Biochemist: The target is the protein component of ribonuclease P from Propionibacteriales, part of the enzyme that trims precursor tRNAs.

Its sequence is: MLPGPRRLKRPSDFGTTVRRGSRAATPTVVVHVGRSNLQDPPEFTRVGFVVSKKVGNAVTRNRVKRRLRHLASDLASPFVTDVVVRALPAAASEPQRLGDDLRDAWSRAFTKAASC

The starting minibinder, 69 residues long, is: QDYEEFLESMNKIMYAAAGGDKKAYEKRFKKFKKLAKKLAKKDPEEADFYAFMMEFMDDRYEDFMAENA

Where does it sit?

Structural biologist: Structures and outcomes here are all computed, with each mutation's effect inferred from a predicted interface rather than measured. The site covers a target helix bearing P11, F14, G15 and V18, and neighboring strands bearing V50 and V84. Basic target residues, including R19, K53, K65 and R86, surround it. The binder engages it mainly through helices 1 and 3.

Biochemist: Tell me whether the Y3T, F52W variant gains or loses affinity.

Structural biologist: It loses predicted affinity. Binder Y3 in helix 1 rests against target R19, and F52 in helix 3 against target V18 and R86. Threonine shortens one side chain and tryptophan enlarges the other, but the variant cannot be placed reliably, so the cause is unclear. The start remains the incumbent, our best design so far; only improvements carry forward.

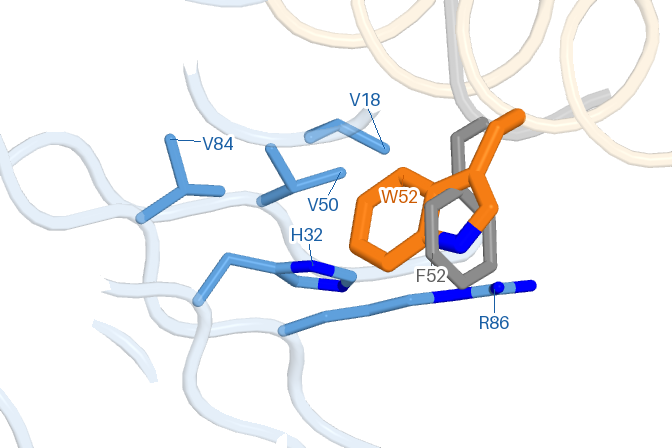
F52W near target V18, V50 and R86, with the old side chain gray, the new one orange and target residues blue. The close-ups each come from a single predicted structure, whose polar contacts are dashed; the text goes by what most predictions agree on, which may be fewer bonds.

Biochemist: Does Y3E with M53Y show enhanced affinity over the incumbent?

Structural biologist: No, predicted affinity is diminished. Binder M53 in helix 3 lies over target G15. A rigid ring may fit there less easily, but Y3 changes too, and the new pose is uncertain.

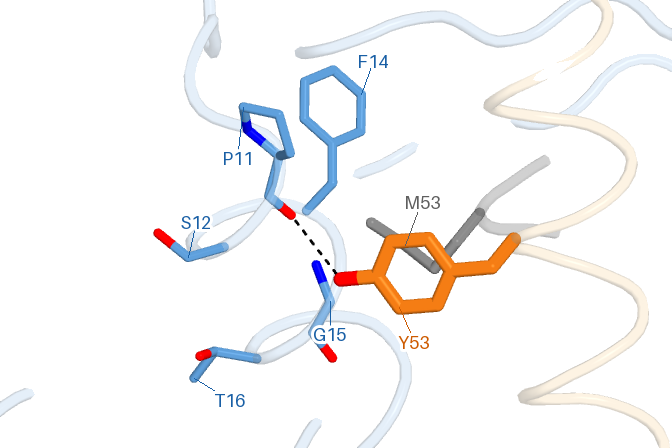
M53Y beside target P11, F14 and G15.

Biochemist: Say we engineer in E55K, F56Y and E62K. Gain, loss, or no real change?

Structural biologist: A large predicted loss, with no dependable pose. In helix 3, E55 and E62 form salt bridges with target R86 and R61, while F56 nestles against target P11, F14 and V50. Lysines could be repelled by those arginines, though no mutation is tested alone.

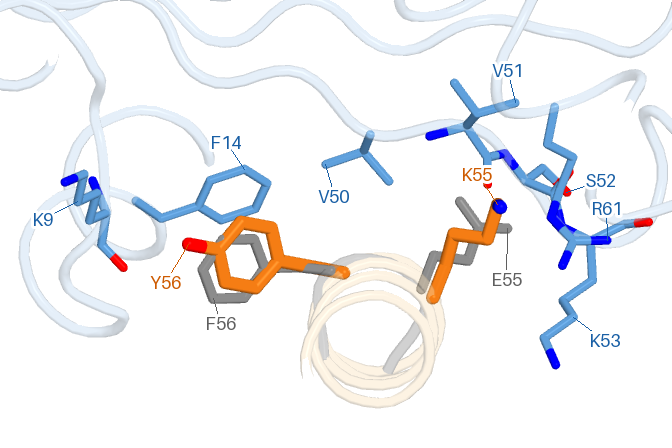
F56Y and E55K, overlaid on the earlier pose, near target F14, V50 and S52.

Biochemist: Does the Y3F, D59L variant gain or lose affinity?

Structural biologist: It gains predicted affinity and becomes the incumbent. Where Y3 met target R19, F3 also reaches T16 and R20. In helix 3, D59 gives up its salt bridge to target K65, and L59 leans on target K53. Both new side chains may suit the hydrocarbon stems of basic residues. Binder M57 and R60 also pick up target P11, although E55 loses its bridge to target R86.

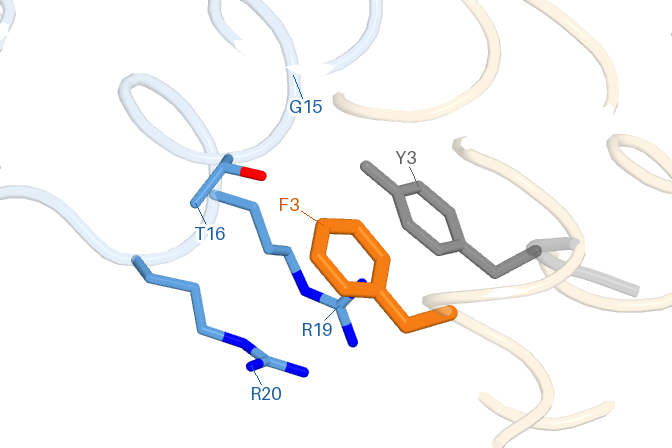
Y3F among target T16, R19 and R20.

Biochemist: Is affinity enhanced by F3Y with S9A?

Structural biologist: No, it is predicted to fall. Restoring the hydroxyl leaves Y3 with target R19 alone. Binder position 9, also in helix 1, makes no consistent contact either way, so the tyrosine is the likelier cause.

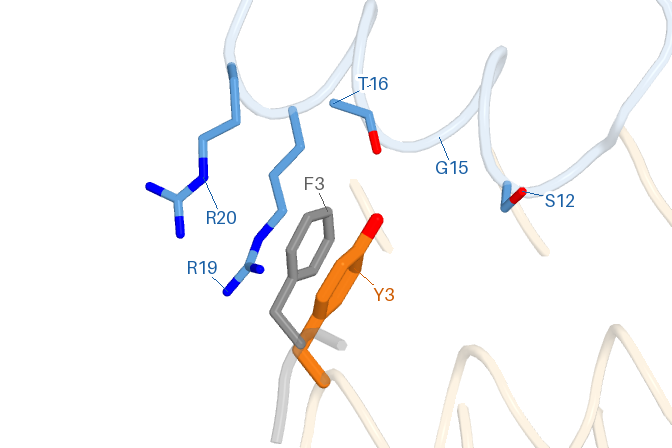
F3Y beside target T16, R19 and R20.

Biochemist: Suppose we introduce F49Y and L59K. Gain or loss?

Structural biologist: A large loss in modelled binding. Binder F49 in helix 3 covers target G15, V18 and R19, where a hydroxyl may be awkward to bury. K59 would bring positive charge toward target K53. Both ideas are tentative without a trustworthy pose.

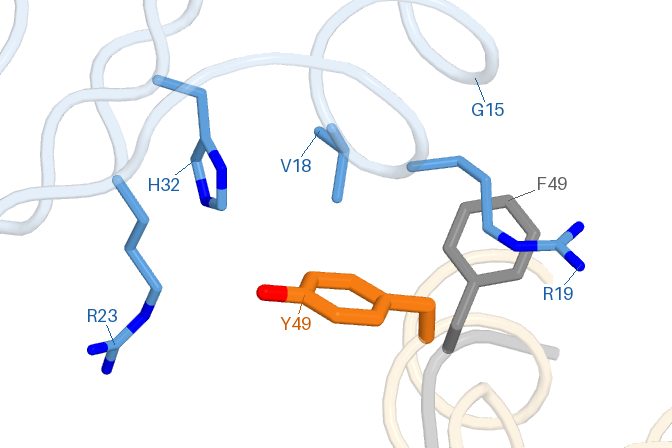
F49Y, overlaid on the earlier pose, near target G15, V18 and R19.

Biochemist: Tell me which way affinity goes with F3L and N11S.

Structural biologist: Down, in the prediction. L3 keeps target R19 but misses T16 and R20. Further along helix 1, N11 hydrogen-bonds to target S12, while S11 finds no lasting partner. Both smaller side chains may lack the reach.

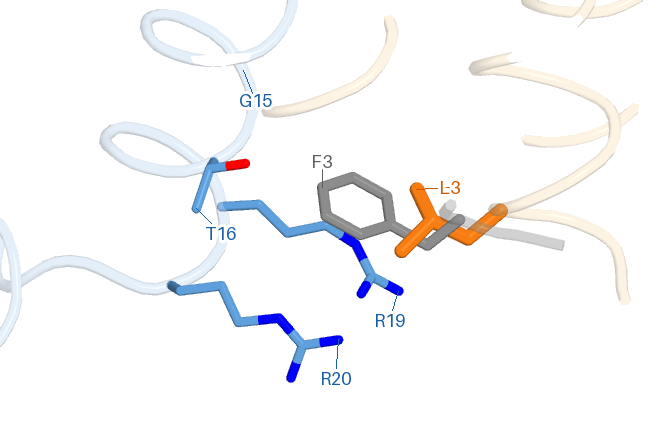
F3L near target T16, R19 and R20.

Biochemist: Do K12A, M53I and L59D improve on the incumbent?

Structural biologist: No, expected affinity is greatly diminished, and the pose is unresolved. Binder K12 in helix 1 has no regular contact to lose. Isoleucine branches near the backbone and might sit poorly over target G15, while aspartate replaces the leucine against target K53. Their effects cannot be separated.

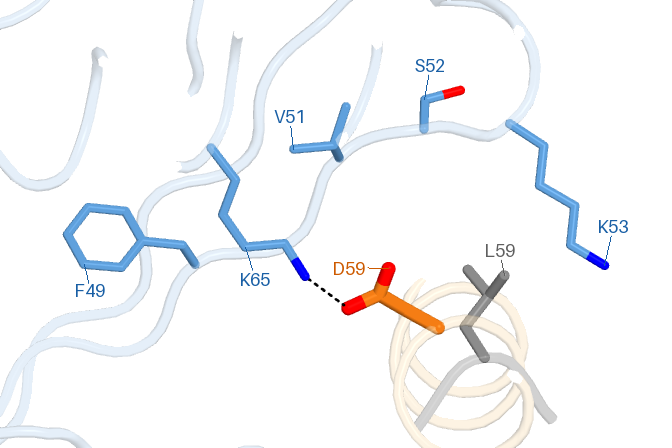
L59D near target S52, K53 and K65.

Biochemist: Say the next step is D43E with F56Y. Any change in binding?

Structural biologist: A predicted gain, and both carry forward. In a binder loop, D43 only grazes target R19; E43, a methylene longer, forms a salt bridge with it. Y56 keeps target P11 and F14 but drops V50. The bridge is a plausible contributor, and tyrosine's acceptance here suggests the lysines drove the earlier loss involving F56Y.

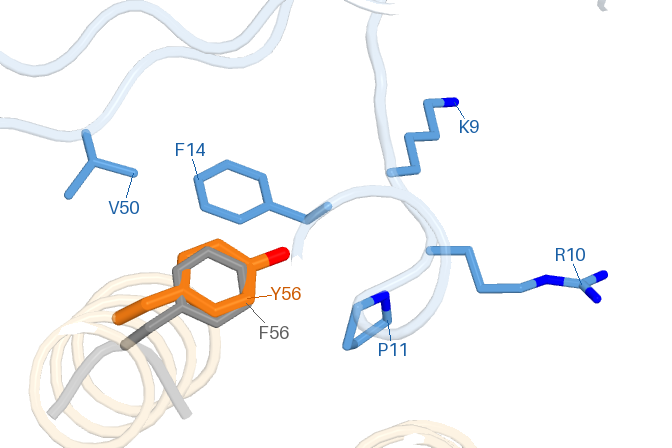
F56Y beside target P11, F14 and V50.

Biochemist: Does the E43Q, E55R, Y56R variant gain or lose affinity?

Structural biologist: It loses heavily in the prediction, with no reliable placement. These mutations remove the charge paired with target R19, the glutamate hydrogen-bonded to target S52 and the K53 backbone, and the ring against target P11 and F14. Added arginines probably suit this basic surface poorly.

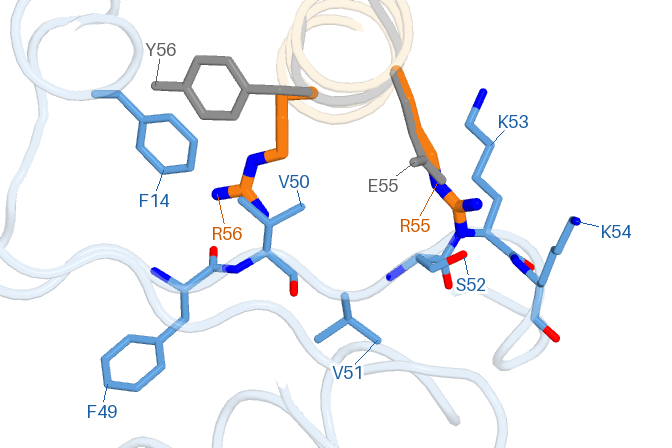
Y56R and E55R, overlaid on the earlier pose, near target F14, S52 and K53.

Biochemist: Does F52M with Y56E enhance affinity?

Structural biologist: No, computed affinity drops sharply. Binder F52 spans target F14, V18, V50 and R86, whereas methionine retains only V50 and R86. E56 loses the ring's contacts altogether. Even on a basic target, negative charge seems no substitute for covering the hydrophobic patch.

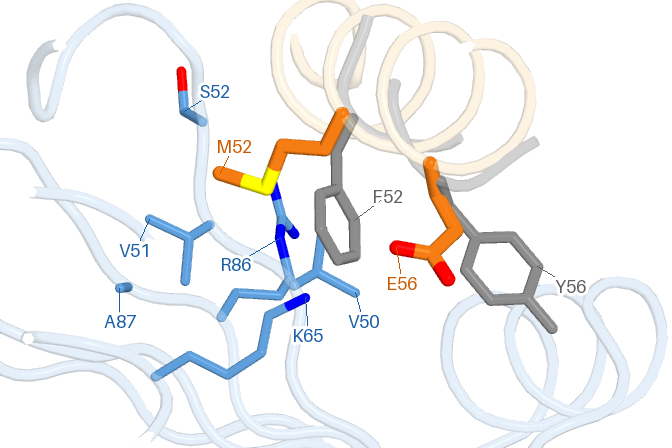
F52M and Y56E near target V50, K65 and R86, with the old binder overlaid on the new pose.

Biochemist: Say we build in F52K and E62N. Gain or loss?

Structural biologist: A large predicted loss, and the binder sits differently. F52's packing disappears, as do E62's salt bridges to target K53 and R61, and neither replacement holds a steady contact. Burying lysine in that hydrophobic patch would presumably be costly.

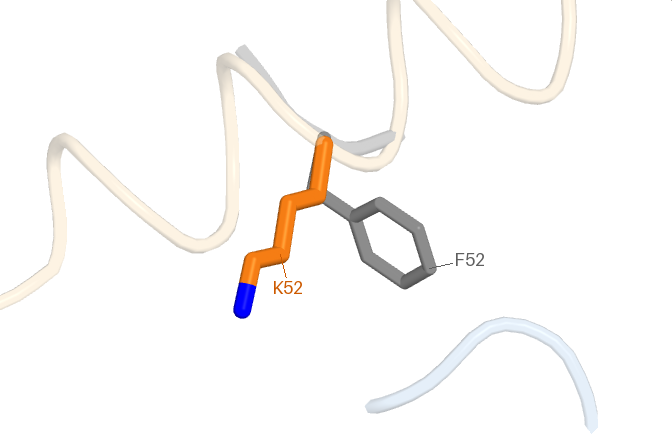
F52K, with the old binder overlaid on the new pose and no target residue near enough to draw.

Biochemist: Tell me whether L7V with M57L gains or loses.

Structural biologist: It loses much predicted affinity. Binder L7 lies against target S12 and G15, but valine merely brushes S12, and nearby binder N11 loses its hydrogen bonds to that serine. L57 still meets target P11, as methionine does, so disturbed helix 1 packing is the likelier explanation.

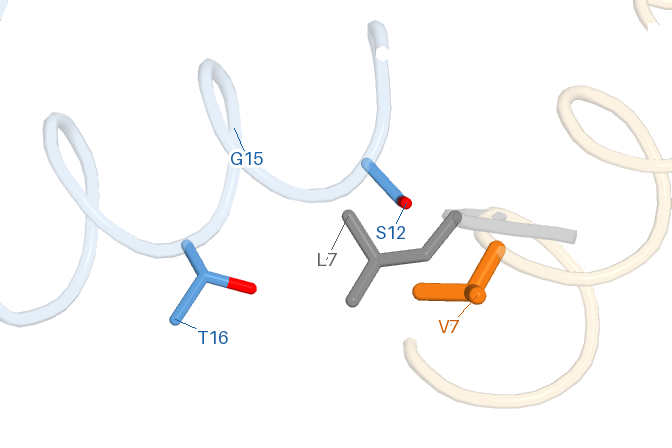
L7V facing target S12, G15 and T16.

Biochemist: Does the N11D, F49S variant show enhanced affinity?

Structural biologist: Yes, predicted affinity is enhanced, making it the incumbent. D11 preserves asparagine's hydrogen bonding to the target S12 side chain and backbone, and adds negative charge beside target R10, which may help. S49 gives up most of the ring's packing, just skimming target V18. Meanwhile binder M10 reaches target G15, F52 reaches target V84, and D48 bridges to target R86, perhaps because the binder settles slightly differently.

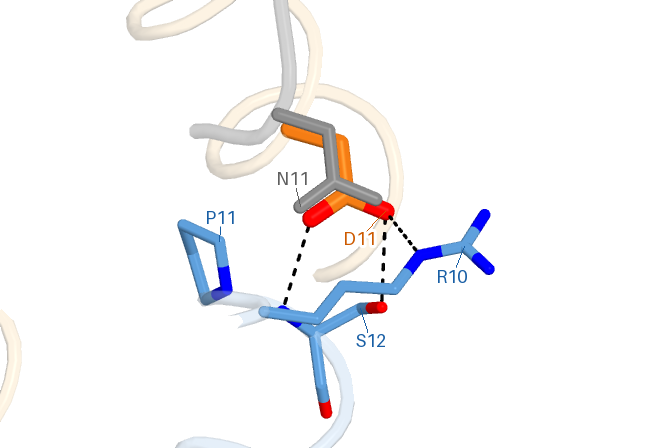
N11D beside target R10, P11 and S12.

Biochemist: Suppose we pair F52M with Y56R. What happens to binding?

Structural biologist: A large computed loss. Both positions leave the patch around target F14 and V50 as the pose changes. They meet target P27 instead, with R56 bridging to target E94 but close to the like charge of R97. Again the rings appear to anchor the binder.

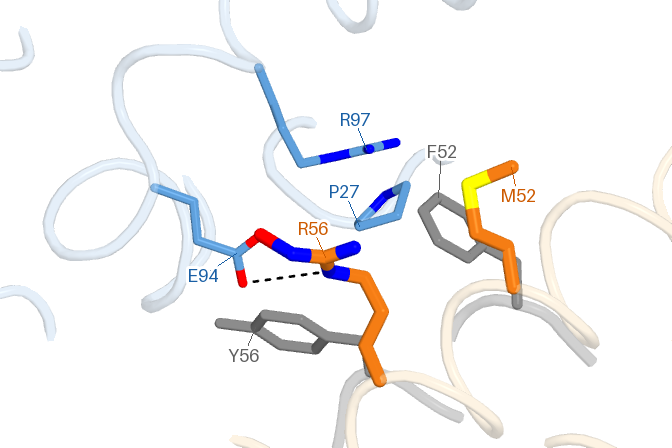
F52M and Y56R near target P27, E94 and R97, with the old binder overlaid on the new pose.

Biochemist: Does Y50E with L59G gain or lose affinity?

Structural biologist: Predicted affinity falls steeply, leaving no credible pose. Binder Y50 in helix 3 hydrogen-bonds to target R19, and glutamate may not reproduce that geometry. Glycine removes the side chain against target K53 and could also destabilize the helix.

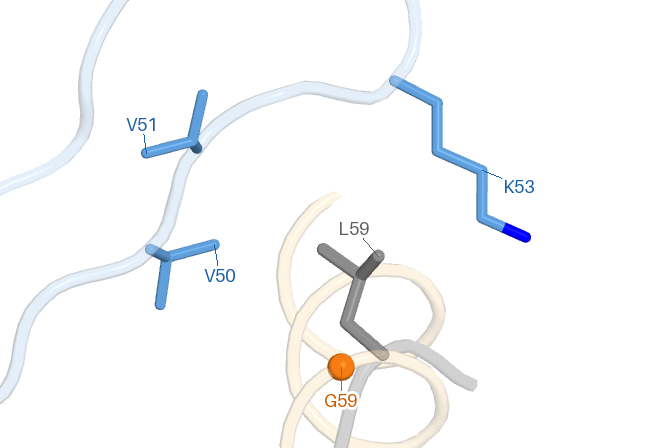
L59G near target V50, V51 and K53.

Biochemist: Is affinity enhanced with Y56W and E62Y?

Structural biologist: No, it is predicted to be far lower. W56 touches target P11, F14 and V50, as Y56 now does, but binder M10 loses target G15 and R60 loses target P11. Y62 trades a salt bridge with target K53 for a glancing contact. Extra bulk, lost charge or both could be responsible.

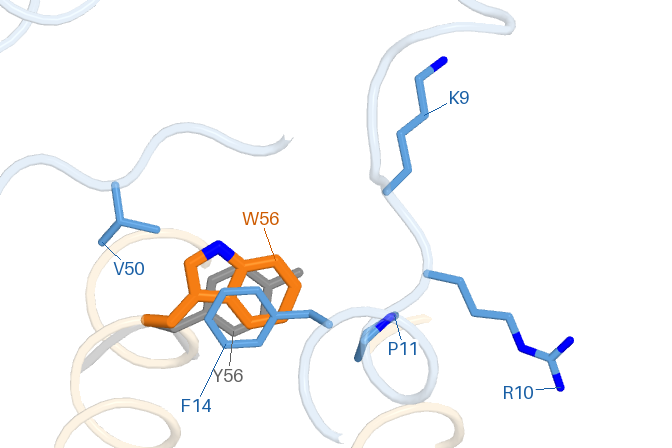
Y56W against target P11, F14 and V50.

Biochemist: Say we engineer in K12N, D48E and D58E. Gain, loss, or no real change?

Structural biologist: A predicted gain, so all three stay. In helix 3, E48 keeps the bridge to target R86, and E58 just reaches target K53, where D58 has no stable contact. Binder position 12 still has no steady partner, and M14 loses target P11. The contacts don't explain the gain, though removing a positive charge may help.

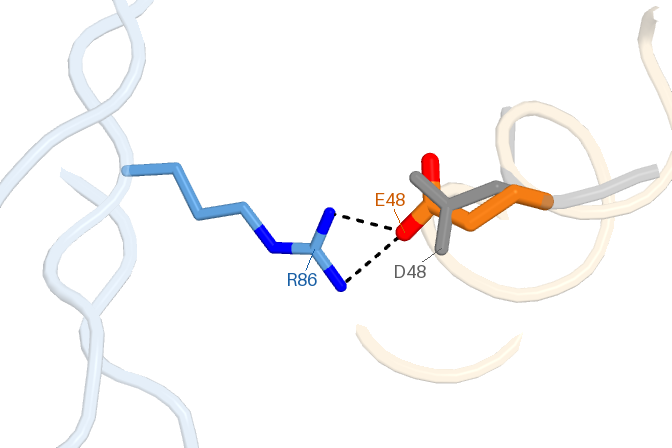
D48E beside target R86.

Biochemist: Which design is best overall?

Structural biologist: That one, with a confidently modelled interface and far better predicted binding than the start. It carries Y3F, N11D, K12N, D43E, D48E, F49S, F56Y, D58E and D59L.

Its sequence is: QDFEEFLESMDNIMYAAAGGDKKAYEKRFKKFKKLAKKLAKKEPEEAESYAFMMEYMELRYEDFMAENA

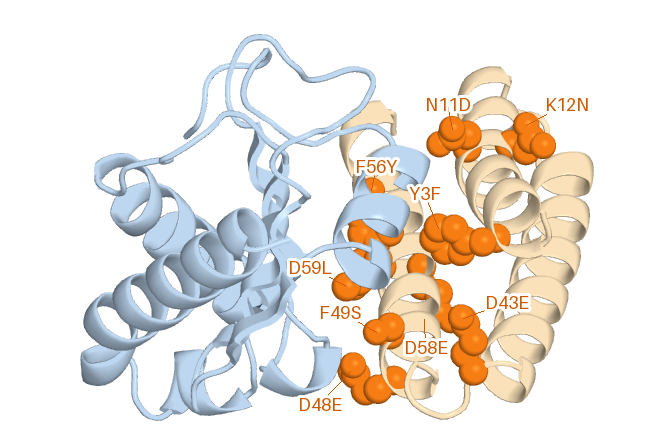
The final complex, with the target pale blue, the binder pale orange and side chains that differ from the start as orange spheres.

Biochemist: What does this target want from a binder?

Structural biologist: The predictions favor a hydrophobic center with an acidic rim, though grouped mutations make each preference an inference. Centrally, they favor phenylalanine at binder position 52 and tyrosine or phenylalanine at 56, covering target P11, F14, V18 and V50, with binder L7 and M53 over target G15. Binder F3 and L59 supply nonpolar packing against target R19, R20 and K53.

Around these, they favor binder D11 and Y50 hydrogen-bonding to target S12 and R19, and acids facing the target's bases: E43 to R19, E48 and E55 to R86, E62 to K53, and D63 to K65. Binder position 49 can be small.

They disfavor variants that put charge at binder 52 or 56, enlarge either to tryptophan, shorten 3 or 7, or add positive charge along helix 3's contact face.